# Antibody replacements at a TfoX/Sxy family protein interface

The target is a TfoX/Sxy family protein from Hyphomonadaceae, possibly a single domain of it. Its site is mostly helical, mixing hydrophobic side chains with many acidic ones.

Target sequence: MTKQDNPFHTYVEDLFANLGRIRIRKMFGGAGVYSGEDMFALIDQDQIYVKSDDALKADLVDEGGQPFEWTNPNTGKTITMSYVSLPVNALDDRDEASGWARKALDVAVQARRAKVKSPRRTTF

Starting antibody Fv: VH: EVQLVESGGGVVQPGRSLRLSCAASGFTISDYPMHWVRQAPGRGLEWVAVIFRFFALPHYVDSVKGRFTISRDNSKNTLYLQMNSLRAEDTAVYFCASDPSRGRIDFYYWGQGTLVTVSS VL: DIQMTQSPSSLSASVGDRVTITCRASQSISKKLNWYQQKPGKAPNLLIFAATKLQSGVPSRFSGSGSGTEFTLTISSLQPEDFAAYYCLQIHQLPLTFGQGTRLEIK

Computed backbone of the complex, before any changes:
Amino acid sequence: MTKQDNPFHTYVEDLFANLGRIRIRKMFGGAGVYSGEDMFALIDQDQIYVKSDDALKADLVDEGGQPFEWTNPNTGKTITMSYVSLPVNALDDRDEASGWARKALDVAVQARRAKVKSPRRTTF
Amino acid sequence: EVQLVESGGGVVQPGRSLRLSCAASGFTISDYPMHWVRQAPGRGLEWVAVIFRFFALPHYVDSVKGRFTISRDNSKNTLYLQMNSLRAEDTAVYFCASDPSRGRIDFYYWGQGTLVTVSS
Amino acid sequence: DIQMTQSPSSLSASVGDRVTITCRASQSISKKLNWYQQKPGKAPNLLIFAATKLQSGVPSRFSGSGSGTEFTLTISSLQPEDFAAYYCLQIHQLPLTFGQGTRLEIK
Repeated sequence: MTKQDNPFHTYVEDLFANLGRIRIRKMFGGAGVYSGEDMFALIDQDQIYVKSDDALKADLVDEGGQPFEWTNPNTGKTITMSYVSLPVNALDDRDEASGWARKALDVAVQARRAKVKSPRRTTF
Repeated sequence: EVQLVESGGGVVQPGRSLRLSCAASGFTISDYPMHWVRQAPGRGLEWVAVIFRFFALPHYVDSVKGRFTISRDNSKNTLYLQMNSLRAEDTAVYFCASDPSRGRIDFYYWGQGTLVTVSS
Repeated sequence: DIQMTQSPSSLSASVGDRVTITCRASQSISKKLNWYQQKPGKAPNLLIFAATKLQSGVPSRFSGSGSGTEFTLTISSLQPEDFAAYYCLQIHQLPLTFGQGTRLEIK
């Protein structure tokens, strides 16, 4: 009661319940949605966008998803990010939403693994 | 059997408010997205708003944002449309619509409509 | 917003005629298009969903075709009860948008 819960964040936690435990962390005017270390979705202006590679983006756009555009407040330039909004039919369906979220999580995990360099070896 | 019954229409002056109700039977409205669709006299259909089942952040057509509020009362199985700052262009028959089918927005069920007339 | 353009706006035809109504989307909507029939003073009735699928209880003389941006509703042999208004609806993105409608009138 005394702390303001964000009702949209509560909705997102419920929508993605079939994915397992997630965390929502506030960011510049929105929030990041995490499974473990991996940010697989973002929230901006009460819209949900999931992390996408080219293949997932094509599938989401075919289902009505829209690429996320971010405008730099300092320069006024708009860029398209590697996130795509959930299709309308997923906004009210835990199985559908979690299906897209799982694919987005796989993209985020692969992106993290692709950045890993050989660890420094200890001599022995 | 699924039924949707709208009520609350009438004649009001511009700038005034009106609340529409849509009483549902044969299904639980909190389990499905619910919509309002309107039709101005002699004109086509226009989608107005949806309320989704989970924590119900609504979506609206731009022309009504900030003036209309979609809501529901689950204990009465009733959908509402609160219409504030009414304008002449809001004059229409208002329908509630739904399709209690998973993953579809097919508007298989409609109410009979309720007429809202906004005039001086 | 996705613009839906129906043609023709009105059409006169005789019982037994084959009638075709077209709906064009301003961007691809895949097969996420429905067709509705509305008689005066009544709520719309769903005819076709997913662009091509006939709703249960709708006569087989109605058919839908198309995907992407171009969609067609066809009535193969017009019956007296088919004189009505017809609307397409895209369900691909919010806001949902109807075509402006086609009035089908008796000749």

Numbering runs sequentially along each chain, and binder residues are labelled VH or VL. All structures and outcomes here are computed, not measured. Each trial modifies the baseline, the best design up to that point.

## 1. VH Arg53→Trp

VH Arg53, in CDR-H2, holds target Asp92 through packing, backbone hydrogen bonding and a salt bridge, while lying near the like-charged target Arg94. The predicted call for tryptophan is reduced binding, so the baseline stays.

The variant cannot be placed reliably on the target. A bulky, neutral ring probably suits the aspartate less well than arginine does.

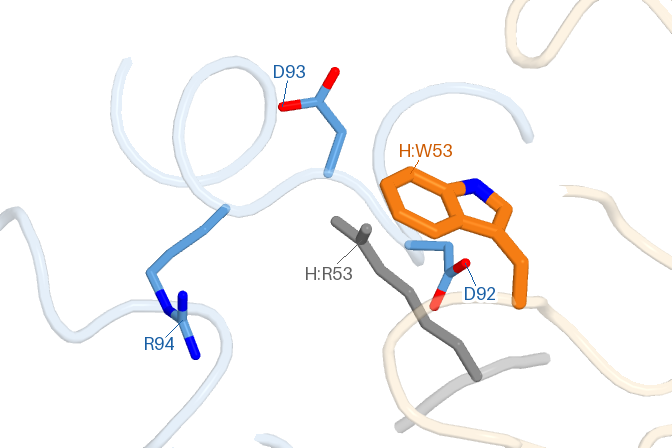
VH Arg53→Trp beside target Asp92, Asp93 and Arg94, with the old side chain gray, the new one orange and target residues blue. The close-ups each come from a single predicted structure, whose polar contacts are dashed; a bond that most other predictions lack is treated as absent in the text.

## 2. VL His92→Asp

VL His92, in CDR-L3, rests against target Glu63 and Gly64 and hydrogen-bonds to the glycine's backbone. Compared with the baseline, aspartate is predicted to reduce affinity sharply and is dropped.

No dependable binding geometry emerges. Losing the histidine's fit is a likely cause, perhaps compounded by placing an acid near target Glu63.

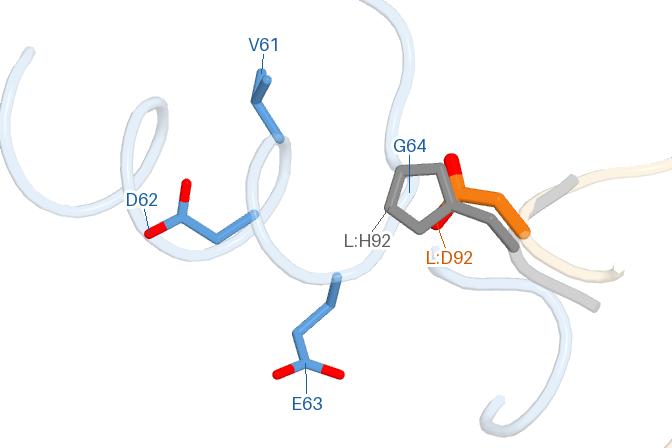
VL His92→Asp beside target Val61, Asp62, Glu63 and Gly64.

## 3. VH Phe52→Lys

VH Phe52, in CDR-H2, lies against target Leu91 and Asp92. The lysine mutant is expected to bind far less avidly than the baseline, so phenylalanine stays.

The new contacts are uncertain. A flexible, charged chain probably cannot reproduce the ring's packing, even with an acid nearby.

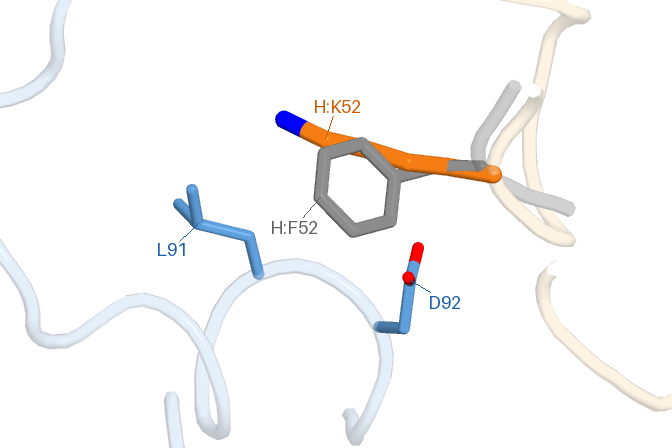
VH Phe52→Lys beside target Leu91 and Asp92.

## 4. VL His92→Arg

Arginine replaces the histidine that meets target Glu63 and Gly64. If the binder undergoes this replacement, its complex is predicted to form much less readily. The baseline stays.

The modelled arrangement is again unreliable. Since both charges fare badly, histidine's shape and hydrogen bonding seem to matter more than charge matching.

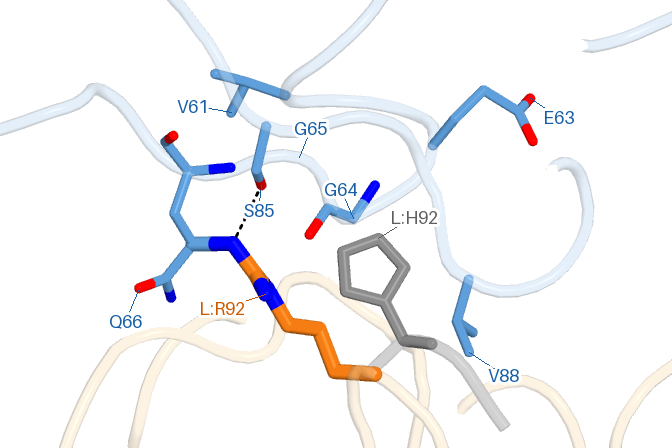
VL His92→Arg among target residues including Glu63, Gly64, Gln66 and Val88.

## 5. VH Arg53→Ser, VH Gly103→Leu and VL Leu94→Val

VH Arg53 engages target Asp92, VH Gly103 in CDR-H3 grazes target Asn89, and VL Leu94 in CDR-L3 leans on target Val88. In predicted binding, these replacements make the binder far inferior to the baseline, and none is kept.

There is no trustworthy structure to interpret. Shortening contact residues or restricting the loop at its glycine could each hurt, but their effects cannot be separated.

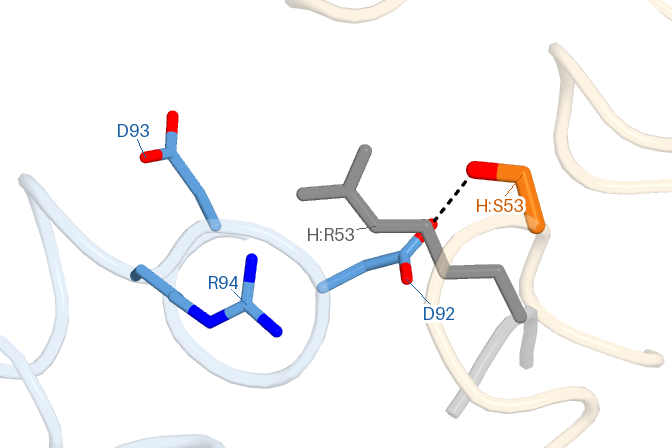
VH Arg53→Ser beside target Asp92, Asp93 and Arg94.

## 6. VH Phe54→Ile

VH Phe54, in CDR-H2, touches target Tyr11 and Arg94. The predicted call for isoleucine is enhanced binding, and this becomes the baseline.

Isoleucine keeps those partners, reaches target Asp92 and Asp93, and hydrogen-bonds through its backbone to Asp92. VH Ile105 gains packing and a backbone hydrogen bond with target Asn89, while VL Gln93 loses its hydrogen bond to target Gln66. The smaller hydrophobe may let the VH loops settle closer.

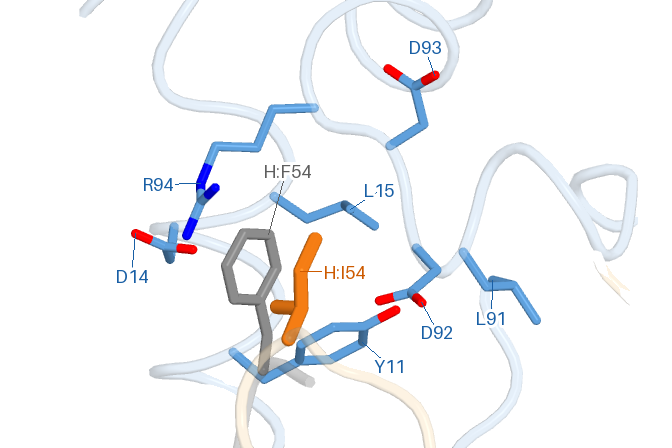
VH Phe54→Ile among target residues including Tyr11, Asp92, Asp93 and Arg94.

## 7. VL Lys32→His

VL Lys32, in CDR-L1, meets target Glu63 through packing, a salt bridge and a hydrogen bond to its backbone. Compared with the baseline, histidine is predicted to enhance affinity and is carried forward.

Only the packing remains, so the contacts do not explain the gain. Possibly histidine costs less to strip of water than lysine.

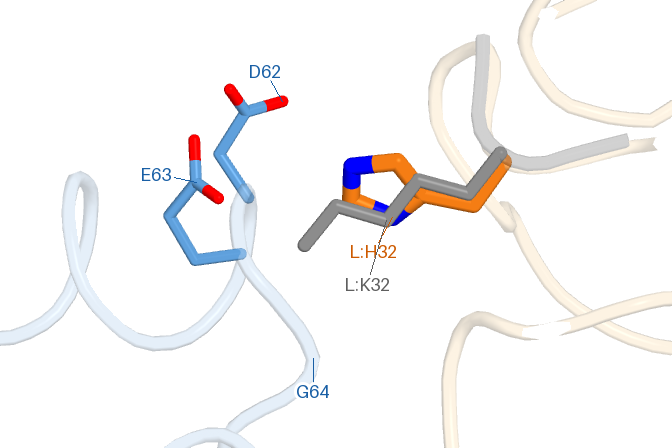
VL Lys32→His beside target Asp62, Glu63 and Gly64.

## 8. VH Asp106→Ser, VL Lys53→Ser and VL Ile91→Leu

VH Asp106 in CDR-H3 and VL Lys53 in CDR-L2 make no lasting target contact, while VL Ile91 in CDR-L3 brushes target Val88. The triple mutant is expected to bind more avidly and becomes the baseline.

Neither serine engages the target, and leucine only skims the same valine. The benefit may be indirect, through loop shape, and no single replacement can be credited.

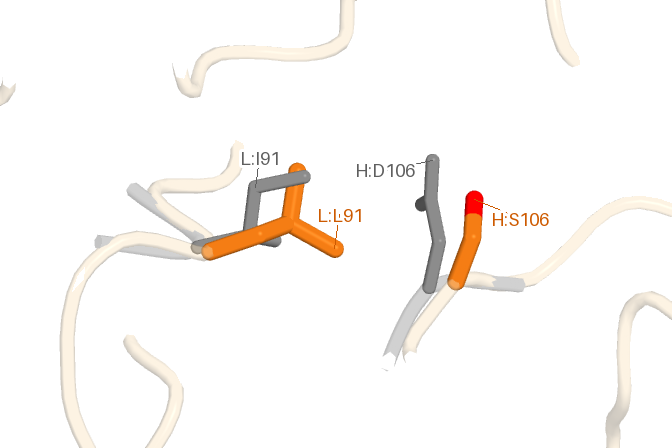
VL Ile91→Leu and VH Asp106→Ser, with no target residue close enough to draw.

## 9. VH Phe55→Ser, VH Leu57→Met and VH Arg104→Gly

In CDR-H2, VH Phe55 covers target Pro7, Thr10 and Tyr11, and VH Leu57 also touches that tyrosine. VH Arg104, in CDR-H3, contacts target Asn89 and forms a salt bridge with target Glu96. With these replacements, the complex is predicted to form about as readily, so the baseline stays.

Serine keeps target Tyr11 and hydrogen-bonds to target Asp14, methionine touches target Phe8 and Tyr11, and VH Ile54 gains target Asp14 and Leu15. Glycine makes no stable contact, and VH Ile105 releases target Asn89. Gains in CDR-H2 may offset the losses.

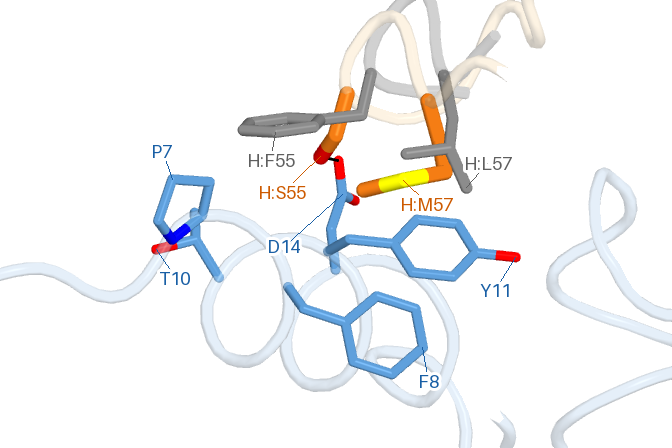
VH Phe55→Ser and VH Leu57→Met beside target Pro7, Phe8, Thr10, Tyr11 and Asp14.

## 10. VH Ala56→Gly

VH Ala56, in CDR-H2, has no persistent target contact. In predicted binding, glycine leaves the binder on par with the baseline and is not adopted.

Glycine makes no contact either, suggesting that the methyl group contributes little.

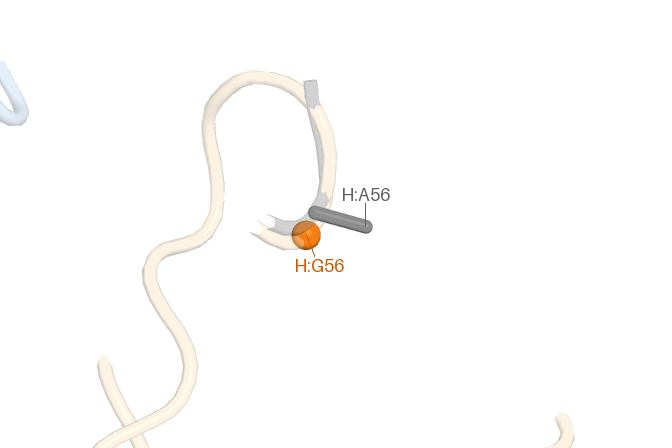
VH Ala56→Gly, with no target residue near enough to show.

## 11. VH Pro100→Arg

VH Pro100, in CDR-H3, does not consistently touch the target. The predicted call for arginine is reduced binding, so proline stays.

Arginine finds no target partner. VH Leu57 gains target Phe8, but VH Arg104 loses target Asn89 and Glu96, and VH Ile105 loses its hydrogen bond to target Asn89. Proline's rigidity probably helps position the loop.

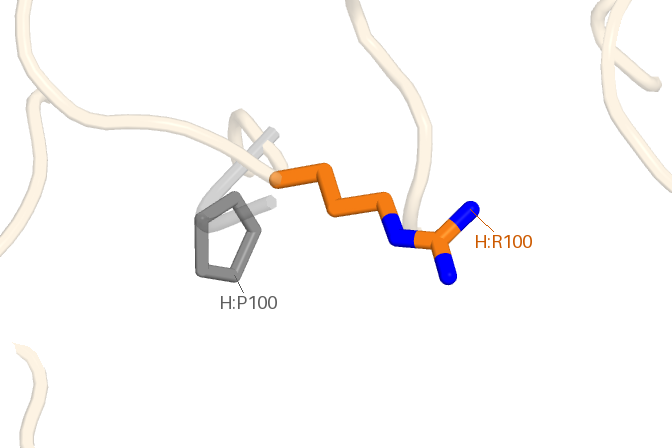
VH Pro100→Arg, with no target residue within drawing range.

## 12. VH Phe52→Asn

VH Phe52 still sits against target Leu91 and Asp92. Compared with the baseline, asparagine is predicted to reduce affinity greatly and is discarded.

Asparagine retains target Asp92 but loses Leu91. VH Ile54 and VH Ile105 lose packing with target Arg94 and Asn89 respectively, and VH Arg53 approaches the like-charged Arg94, although VH Leu57 gains target Phe8. As with lysine, removing the ring appears to remove a hydrophobic anchor.

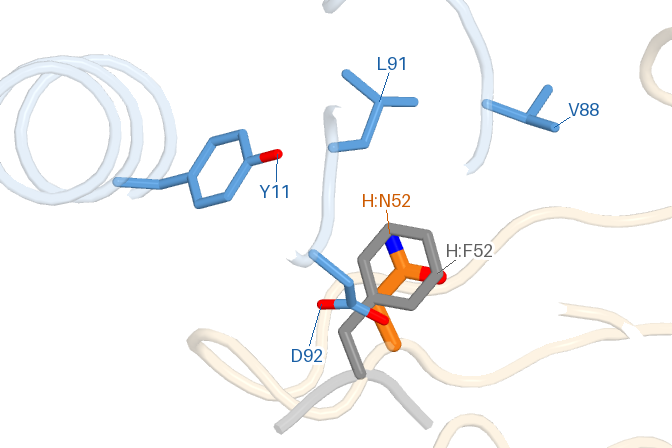
VH Phe52→Asn beside target Tyr11, Val88, Leu91 and Asp92.

## 13. VL Ser30→Asp

VL Ser30, in CDR-L1, touches and hydrogen-bonds to target Asp62. The aspartate mutant is expected to bind less avidly than the baseline and is not kept.

Aspartate loses those interactions and sits near target Glu63. The missing hydrogen bond probably matters, and charge repulsion may add to the cost.

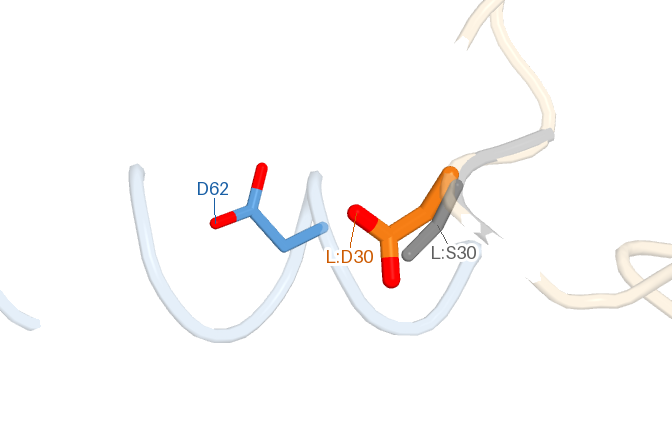
VL Ser30→Asp beside target Asp62.

## 14. VL Ser30→Lys

Lysine replaces the same serine facing target Asp62. With this replacement, the complex is predicted to form less readily, and the baseline stays.

Lysine lies against target Asp62 and forms salt bridges with it and Glu63. VH Leu57 gains target Phe8 and VL His92 hydrogen-bonds to the target Gly64 backbone, while VH Ile105 loses packing with target Asn89. With either charge disfavored, serine's small size and hydrogen bond seem the better fit.

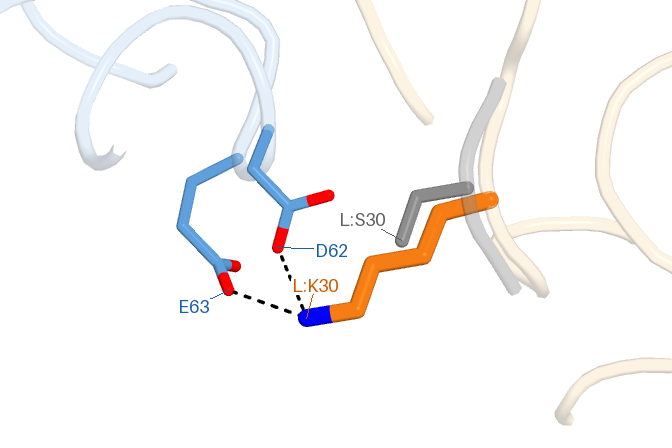
VL Ser30→Lys beside target Asp62 and Glu63.

## 15. VH Phe52→Leu, VH Arg53→Phe and VL Ser30→Gly

VH Phe52 contacts target Leu91 and Asp92, while VH Arg53 and VL Ser30 touch and hydrogen-bond to target Asp92 and Asp62 respectively. In predicted binding, the replacements make the binder far inferior to the baseline, and all are dropped.

Leucine keeps the old partners. The new phenylalanine still engages target Asp92 but loses the hydrogen bond to its backbone, and glycine lets go of target Asp62. VH Ile105 loses packing with target Asn89, while contacts appear at target Phe8 and Val61. Lost hydrogen bonds may contribute, but no replacement is isolated.

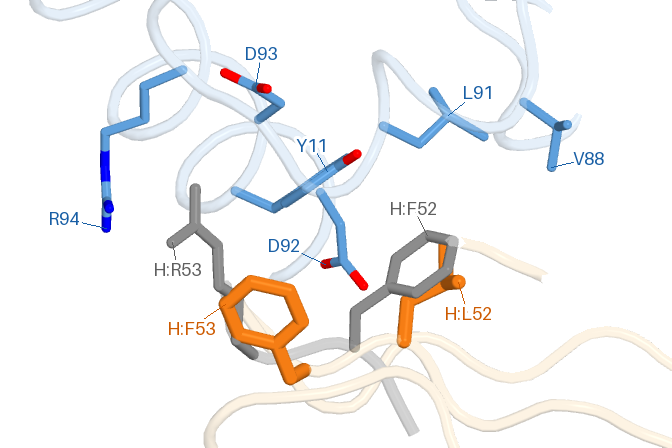
VH Phe52→Leu and VH Arg53→Phe among target residues including Leu91, Asp92 and Arg94.

## The resulting design

The overall best design comes from trial 8 and is predicted to bind far better than the start. It carries VH Phe54→Ile, VH Asp106→Ser, VL Lys32→His, VL Lys53→Ser and VL Ile91→Leu, and its interface is modelled with confidence.

Final sequence: VH: EVQLVESGGGVVQPGRSLRLSCAASGFTISDYPMHWVRQAPGRGLEWVAVIFRIFALPHYVDSVKGRFTISRDNSKNTLYLQMNSLRAEDTAVYFCASDPSRGRISFYYWGQGTLVTVSS VL: DIQMTQSPSSLSASVGDRVTITCRASQSISKHLNWYQQKPGKAPNLLIFAATSLQSGVPSRFSGSGSGTEFTLTISSLQPEDFAAYYCLQLHQLPLTFGQGTRLEIK

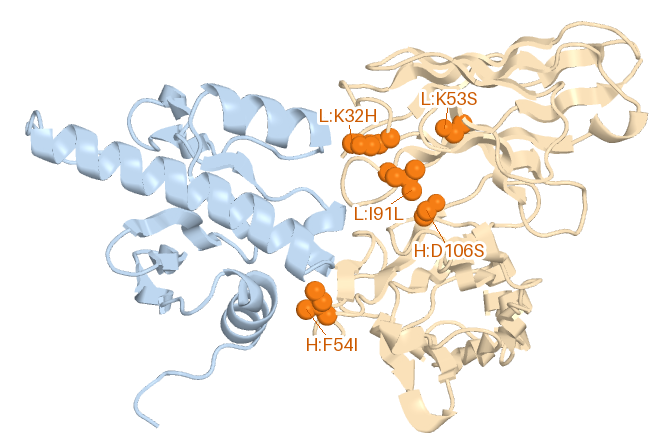
The final complex, with the target pale blue, the binder pale orange and side chains that differ from the start as orange spheres.

## What this target wants

Around target Tyr11 and Leu91 through Arg94, the predictions favor an aromatic ring at VH 52, a hydrogen-bonding arginine at VH 53 and a compact hydrophobe, isoleucine, at VH 54. VH Pro100 appears to support the CDR-H3 contacts with target Asn89 and Glu96. VH 56 tolerates glycine, and VH 55, 57 and 104 tolerate at least one joint replacement.

Along target Asp62 through Gly64, the predictions favor a small hydrogen-bonding serine at VL 30 and histidines at VL 32 and VL 92. They disfavor acids at VL 30 and VL 92, and polar replacements for VH Phe52. Although the site is acidic, they also argue against simply adding positive charge: every lysine or arginine introduced lowers predicted binding, even when new salt bridges form.